Reshaping a nanobody against a FeoA-like protein

The surface this nanobody covers has a protruding loop on one side, a stretch of beta strands in the middle, and a helix bearing both greasy and positively charged side chains on the other. It belongs to a ferrous iron transporter FeoA-like domain-containing protein from Eubacteriales. All structures and binding effects described here are computed, not measured.

The target sequence is: MSLSDLQIGQSGVIQSISGNEKLAKRLLALGCLEGTEVKLKARSPFKDPLIITFRGFDLAIRKNDAKNIILA

The starting nanobody is: EVQLVESGGGLVQPGRSLTLSCAASGFAVSRDIMGWYRQAPGKQRELVAAIGGGRTHYIDSVRGRFTISRDNAKNSIYLQMNSLRPEDTALYYCARTPNLKYESVGYVYWGQGTQVTVSS

Co-folded model of the target and the binder:
Amino acid sequence: MSLSDLQIGQSGVIQSISGNEKLAKRLLALGCLEGTEVKLKARSPFKDPLIITFRGFDLAIRKNDAKNIILA
Amino acid sequence: EVQLVESGGGLVQPGRSLTLSCAASGFAVSRDIMGWYRQAPGKQRELVAAIGGGRTHYIDSVRGRFTISRDNAKNSIYLQMNSLRPEDTALYYCARTPNLKYESVGYVYWGQGTQVTVSS
Repeated sequence: MSLSDLQIGQSGVIQSISGNEKLAKRLLALGCLEGTEVKLKARSPFKDPLIITFRGFDLAIRKNDAKNIILA
Repeated sequence: EVQLVESGGGLVQPGRSLTLSCAASGFAVSRDIMGWYRQAPGKQRELVAAIGGGRTHYIDSVRGRFTISRDNAKNSIYLQMNSLRPEDTALYYCARTPNLKYESVGYVYWGQGTQVTVSS
């Protein structure tokens, strides 16, 4: 199950980030790493990107990159 | 410091019109994807309309009734809402979504919201 599979309002815990080192580095710099709980807050304009929240702030992530974020 | 300030909400009868405004500071509205979202009590926040990248988008329930526009000189976006219905009742939020052309992730910013109530 990946981040892209969440329904709006559903949460998941990040297990791994595969296949995209730049994405993993950017998320780590934002404090969004393995073991972090994230929630899908909204679907973005144009059906891409996804809007997720964790620890009180919101990020936009491309749909194709969200498929690389595996949830526990 | 990024700020988004919505205004123009109110109580109106069905069939009437309202214009919502969102004044932005700390970034240029021309650079990013700007959108209007709404949230009714007990429901999830939903997209209403968006503008950016030379395109506009509307959800089906508002297409033909609502128009999003942008004024780059005033660094503002607007939502013209015509033929308002009771189901349009919600707290309306302005949002900035980063243009993710070169990045996989970026911050989303929201305003505080402006209430629109459509009732007899």

Numbering runs sequentially along each chain and follows no antibody scheme. At the start, the nanobody's first two binding loops, CDR1 and CDR2, gather around Phe46 in the target's loop, while its third, CDR3, runs along the strands and reaches the helix. A script picks the substitutions, and each variant is built on the best design so far, the current lead, and compared with it.

Would changing CDR3's Gly106 to Trp and Tyr107 to Val make the nanobody bind better or worse? Worse, the prediction says. In the starting design, Gly106 makes a backbone-to-backbone hydrogen bond with target Ala60, and Tyr107 rests against target Leu30 and Leu59. The variant cannot be placed reliably on the target, so its contacts are unknown, and this pair alone cannot tell us which substitution is responsible.

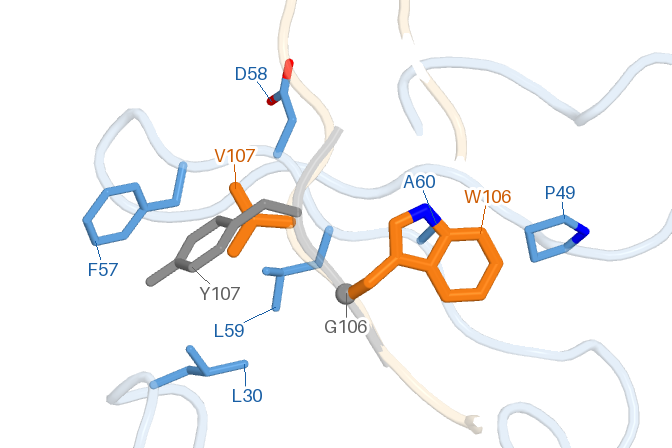
Gly106 to Trp and Tyr107 to Val near target Leu30, Leu59 and Ala60, with old side chains in gray, new ones in orange and target residues in blue. In every panel, a dashed line is a polar contact in that particular model; the discussion ignores those that don't recur across predictions.

Does Gly106 to Tyr, on its own, cost us anything? Yes, predicted binding drops, and again no trustworthy arrangement of the complex emerges. Glycine has no side chain, which lets backbones approach closely. A bulky ring here probably leaves too little room for the pairing with target Ala60.

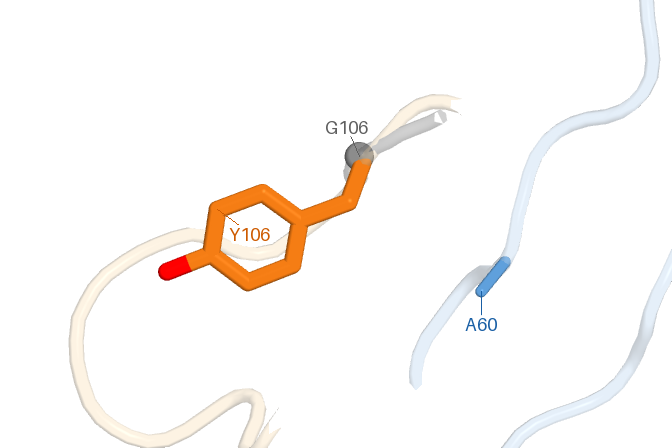
Gly106 to Tyr beside target Ala60.

Does Gly52 to Arg, in CDR2, leave binding better or worse? Better, as modelled, and this variant becomes the current lead. Glycine only grazes target Phe46, whereas arginine lies against it, so the gain plausibly comes from covering more of that hydrophobic ring. It comes even though nanobody Gln44 loses contact with target Ile8 and nanobody Glu103 loses its salt bridge to target Arg26.

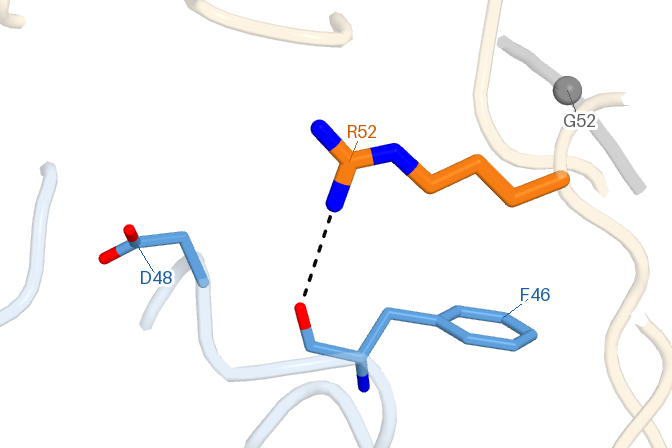
Gly52 to Arg with target Phe46 and Asp48.

Do Ser104 to Pro and Tyr107 to Phe, both in CDR3, make the nanobody a less effective binder? No, it is predicted to be more effective, and both are carried forward. Serine's hydrogen bonds to target Arg62 and Asp65 give way to proline's contacts with Lys22 and Leu23 on the target helix. Phe107, lacking tyrosine's hydroxyl, keeps target Leu59 and trades Leu30 for Phe57.

Nearby, nanobody Glu103 now forms salt bridges with target Lys22 and Arg26, and nanobody Val105 exchanges target Ile61 for Leu23. Proline's rigid ring may settle the loop against the helix, but the credit belongs to the pair.

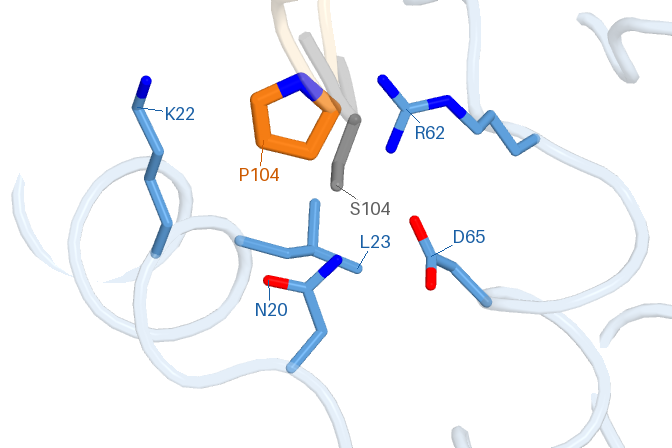
Ser104 to Pro among target Lys22, Leu23, Arg62 and Asp65.

True or false: Thr56 to Ile costs the nanobody some binding? False; computed binding is about the same, and the current lead stays. Either side chain at this CDR2 position only brushes target Phe46, so the extra hydrophobic surface probably has little to bury itself against.

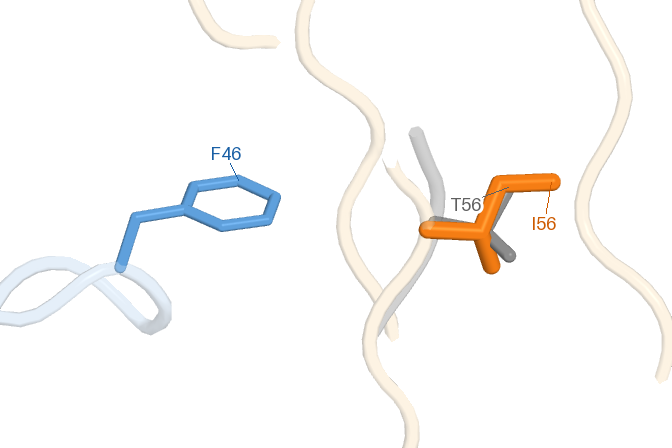
Thr56 to Ile near target Phe46.

Would a variant with Arg55 to Lys in CDR2 and Leu100 to Lys in CDR3 bind better or worse than the current lead? It is expected to bind worse. Leu100 nestles among target Pro49, Ala60, Ile61 and Arg62, with a backbone hydrogen bond to Arg62. Lys100 still touches Arg62 and finds a salt bridge with target Asp48, but gives up the rest.

Lys55 also falls back from target Phe46, and nanobody Glu103 loses its bonds to target Lys22 and Arg62. The new charge pair apparently does not repay what the two substitutions disturb.

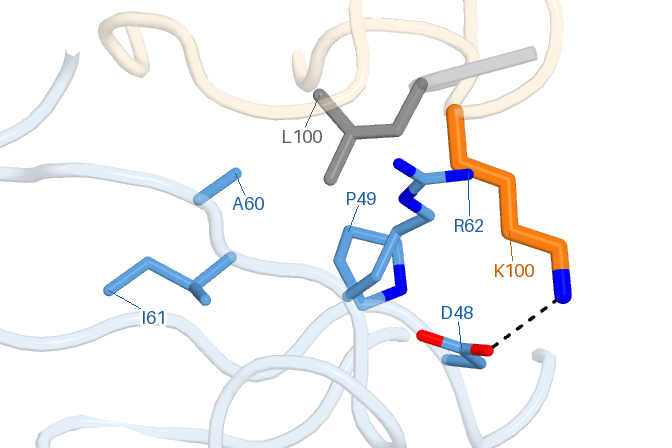
Leu100 to Lys with target Asp48, Pro49, Ala60 and Arg62.

Is there a price for changing Tyr102 to Gly and Glu103 to Asp in CDR3? No, predicted binding holds about level, and the current lead is kept. Position 102 hardly meets the target with or without its ring. Aspartate, though shorter than glutamate, preserves the salt bridges to target Lys22 and Arg26 and the backbone hydrogen bond to Arg62, suggesting that charge matters more than length here.

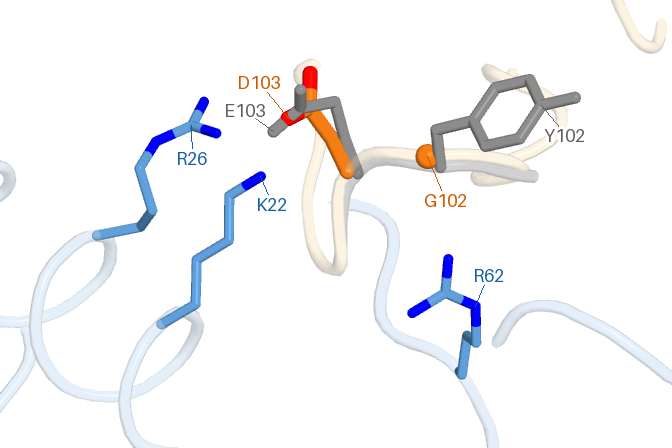
Tyr102 to Gly and Glu103 to Asp near target Lys22, Arg26 and Arg62.

Is binding better or worse after Leu100 to Gly alone? Worse, by prediction. Glycine loses leucine's contacts with target Pro49, Ala60 and Ile61 and scarcely reaches Arg62. Nanobody Glu103 again loses its bonds to target Lys22 and Arg62, although its neighbours Pro104 and Val105 pick up contacts. Leucine therefore seems both to fill a hydrophobic patch and to position the loop around it.

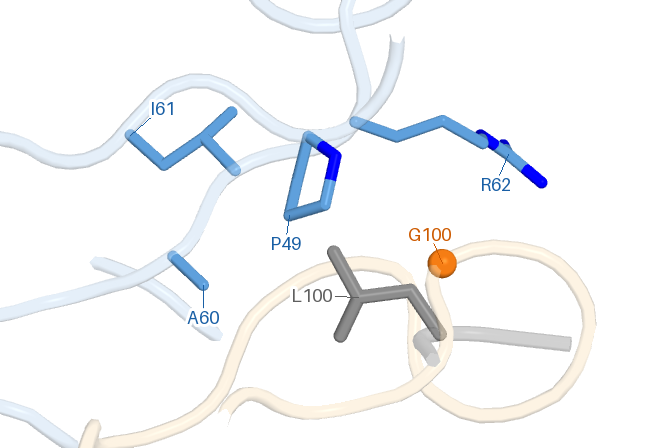
Leu100 to Gly with target Pro49, Ala60, Ile61 and Arg62.

Does Pro104 to Asn render the nanobody less effective? Yes, modelled binding weakens. Asparagine still touches target Leu23 but lets go of Lys22, and nanobody Glu103 loses its salt bridge to that lysine. This isolates a benefit of proline over a flexible, polar replacement, and fits the idea that it holds the loop against the helix.

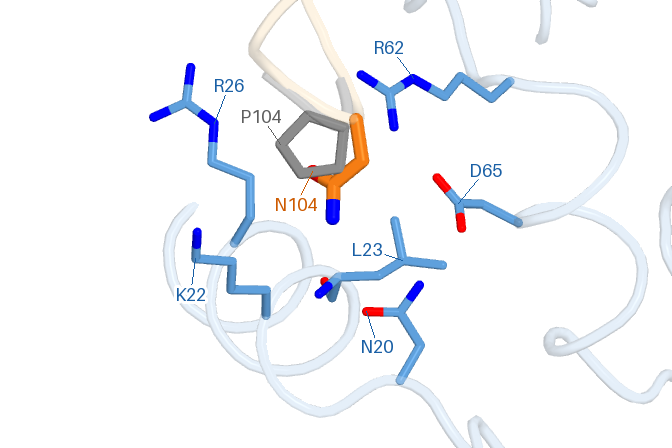
Pro104 to Asn near target Lys22, Leu23 and Arg26.

Is it true that Ile33 to Met, in CDR1, gives up some binding? No, predicted binding is essentially unchanged, and isoleucine stays. The longer methionine keeps target Phe46 and also reaches Ser44 and Pro45, while nanobody Arg52 gains a hydrogen bond to the backbone of target Asp48. The contacts do not explain why these additions bring no gain.

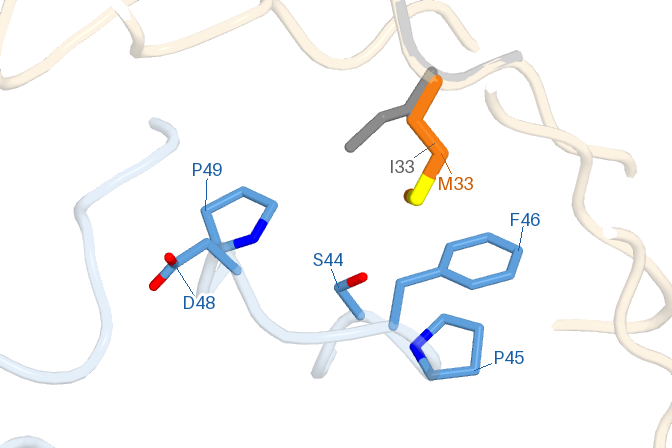
Ile33 to Met with target Ser44, Pro45, Phe46 and Asp48.

Would the His57 to Tyr variant bind better or worse? Neither; it is computed to bind about as well, so the current lead stands. Both rings sit against target Pro45 and Phe46 from CDR2, and they appear to do the same job.

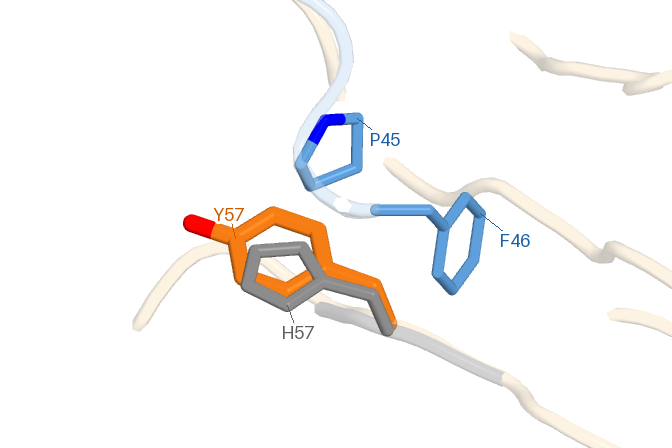
His57 to Tyr beside target Pro45 and Phe46.

Do Thr97 to Tyr and Pro104 to Trp, both in CDR3, cost us anything? Yes, the predicted loss is large. Threonine touches target Pro49, and tyrosine adds Ser44 and Ile51. Tryptophan extends beyond proline's partners to target Asn20 and Arg62. Yet nanobody Glu103 loses its salt bridge to target Lys22, and nanobody Val108 comes away from target Leu59. The big rings may push the loop out of position even as they touch more of the target, though their separate shares are unknown.

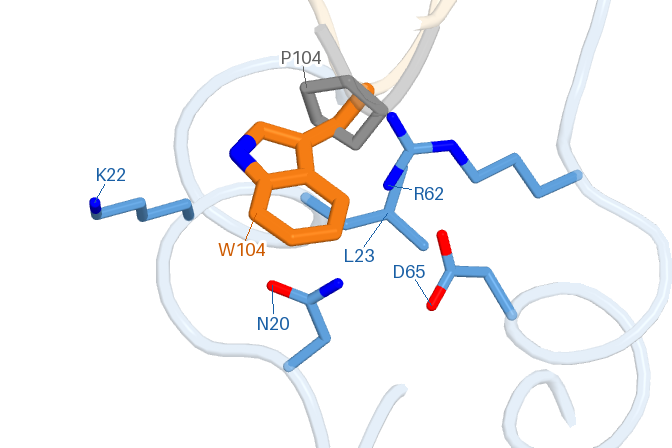
Pro104 to Trp among target Asn20, Lys22, Leu23 and Arg62.

Do Arg55 to His and Leu100 to Tyr leave binding better or worse? Worse, according to the prediction. His55 keeps only a glancing contact with target Phe46. Tyr100 lies against target Asp48 and Arg62, abandoning Pro49, Ala60 and Ile61, and nanobody Glu103 loses its salt bridges and its backbone hydrogen bond. A flat ring may fit poorly where branched leucine sits, but the change at 55 could also contribute.

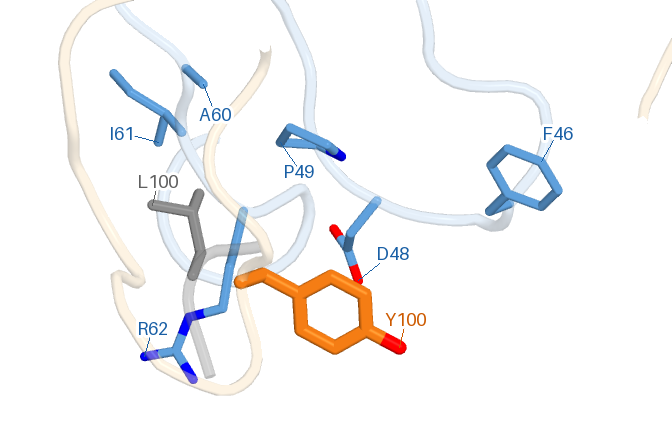
Leu100 to Tyr with target Asp48, Pro49, Ala60 and Arg62.

Do Pro98 to Ser and Phe107 to Leu, both in CDR3, make for a less effective binder? Yes, it is predicted to be far less effective. Proline rests on target Ala60, whereas serine merely skims Pro49. Leu107 keeps target Leu59 but no longer reaches Phe57, and nanobody Val105 slips from target Leu23 to Ile61. Both substitutions thin the hydrophobic cover over the strands, and losing proline may loosen the loop, so either could be responsible.

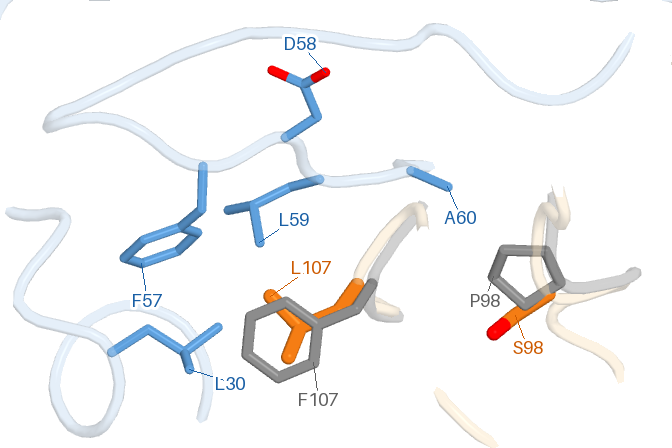
Pro98 to Ser and Phe107 to Leu near target Phe57, Leu59 and Ala60.

True or false: Thr97 to Ile sacrifices some binding? False; modelled binding improves, and this variant becomes the current lead. Isoleucine keeps target Pro49 and adds Pro45 and Ile51. In the nanobody framework, Tyr37 gains contact with target Ala42 and a hydrogen bond to the backbone of Arg43. Isoleucine branches like threonine but is slightly larger and wholly nonpolar, which probably suits this greasy spot without the bulk of the tyrosine tried earlier.

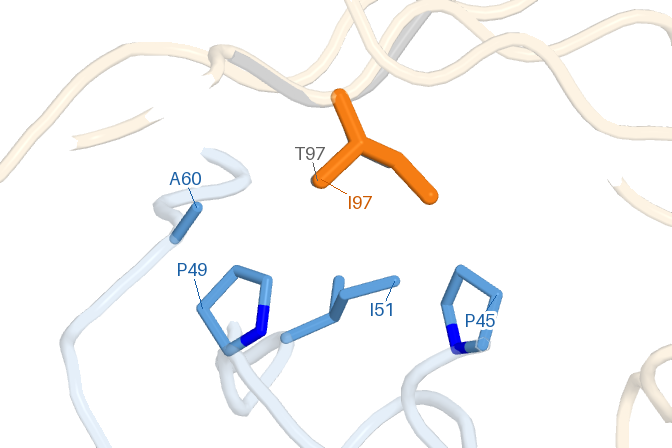
Thr97 to Ile with target Pro45, Pro49 and Ile51.

Would Arg52 to Leu together with Leu100 to Trp bind better or worse than the current lead? Far worse, the computation says. Leu52 still meets target Phe46, as arginine does. Trp100 touches target Asp48, Pro49 and Arg62 but loses Ala60, Ile61 and the backbone hydrogen bond, while nanobody Glu103 loses its bonds to target Lys22, Arg26 and Arg62. The resemblance to other replacements of Leu100 points toward tryptophan, without clearing Leu52.

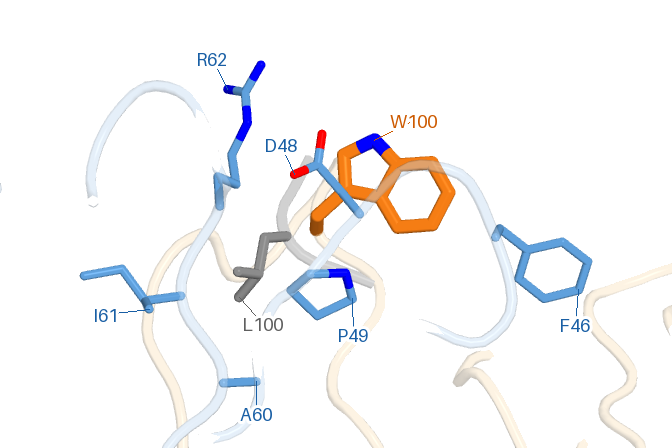
Leu100 to Trp with target Asp48, Pro49, Ala60 and Arg62.

Do Arg52 to Tyr and Thr56 to Ile cost any binding? No, they bring a predicted gain, and both are kept. Tyr52 takes over arginine's contact with target Phe46, while position 56 remains at the fringe. Since Thr56 to Ile alone makes little difference in an earlier lead, tyrosine is the likelier source. One aromatic ring may suit another, though the unchanged contacts do not establish that.

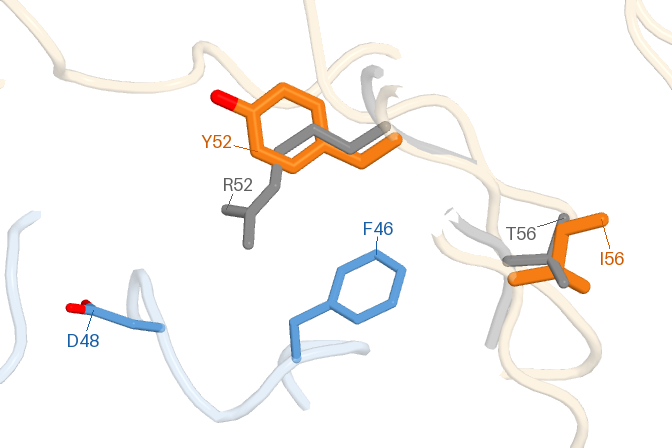
Arg52 to Tyr and Thr56 to Ile near target Phe46 and Asp48.

That variant is the best overall, with a confidently modelled interface and far better predicted binding than the starting nanobody. It carries Gly52 to Tyr, Thr56 to Ile, Thr97 to Ile, Ser104 to Pro and Tyr107 to Phe.

Its sequence is: EVQLVESGGGLVQPGRSLTLSCAASGFAVSRDIMGWYRQAPGKQRELVAAIYGGRIHYIDSVRGRFTISRDNAKNSIYLQMNSLRPEDTALYYCARIPNLKYEPVGFVYWGQGTQVTVSS

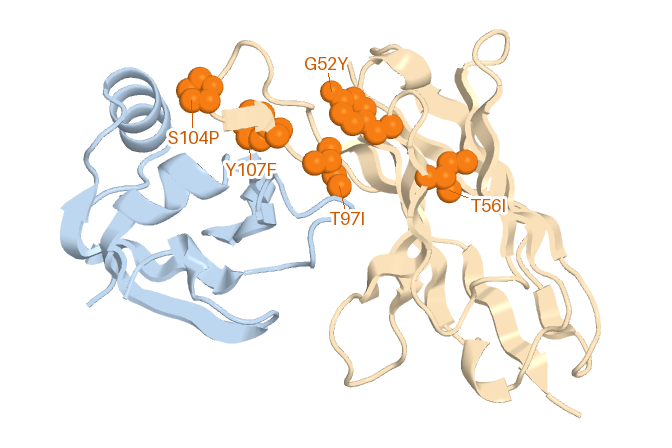
The whole final complex, with the target in pale blue, the nanobody in pale orange and the side chains that differ from the start as orange spheres.

What does this target want from a binder? Around its loop, the predictions favor covering target Phe46 with a substantial side chain at nanobody position 52, with tyrosine in the best design and Arg55 retained alongside. They also favor a medium-sized hydrophobic residue, isoleucine, at 97 against target Pro45, Pro49 and Ile51.

Along the strands, they favor keeping nanobody Leu100, since every variant replacing it fares worse, and Gly106, which joins Val108 in pairing with the target's backbone. Nanobody Pro98 and Phe107 together supply hydrophobic cover there. At the helix, they favor proline at 104 beside an acidic residue at 103 that can reach target Lys22 and Arg26.

The substitutions tried at nanobody positions 33, 56, 57 and 102 appear to matter little. What the predictions discourage is a large ring at 106, probably also at 97, 100 and 104, and trading CDR3's close hydrophobic fit for polar side chains. Touching more of the target is no guarantee of better predicted binding.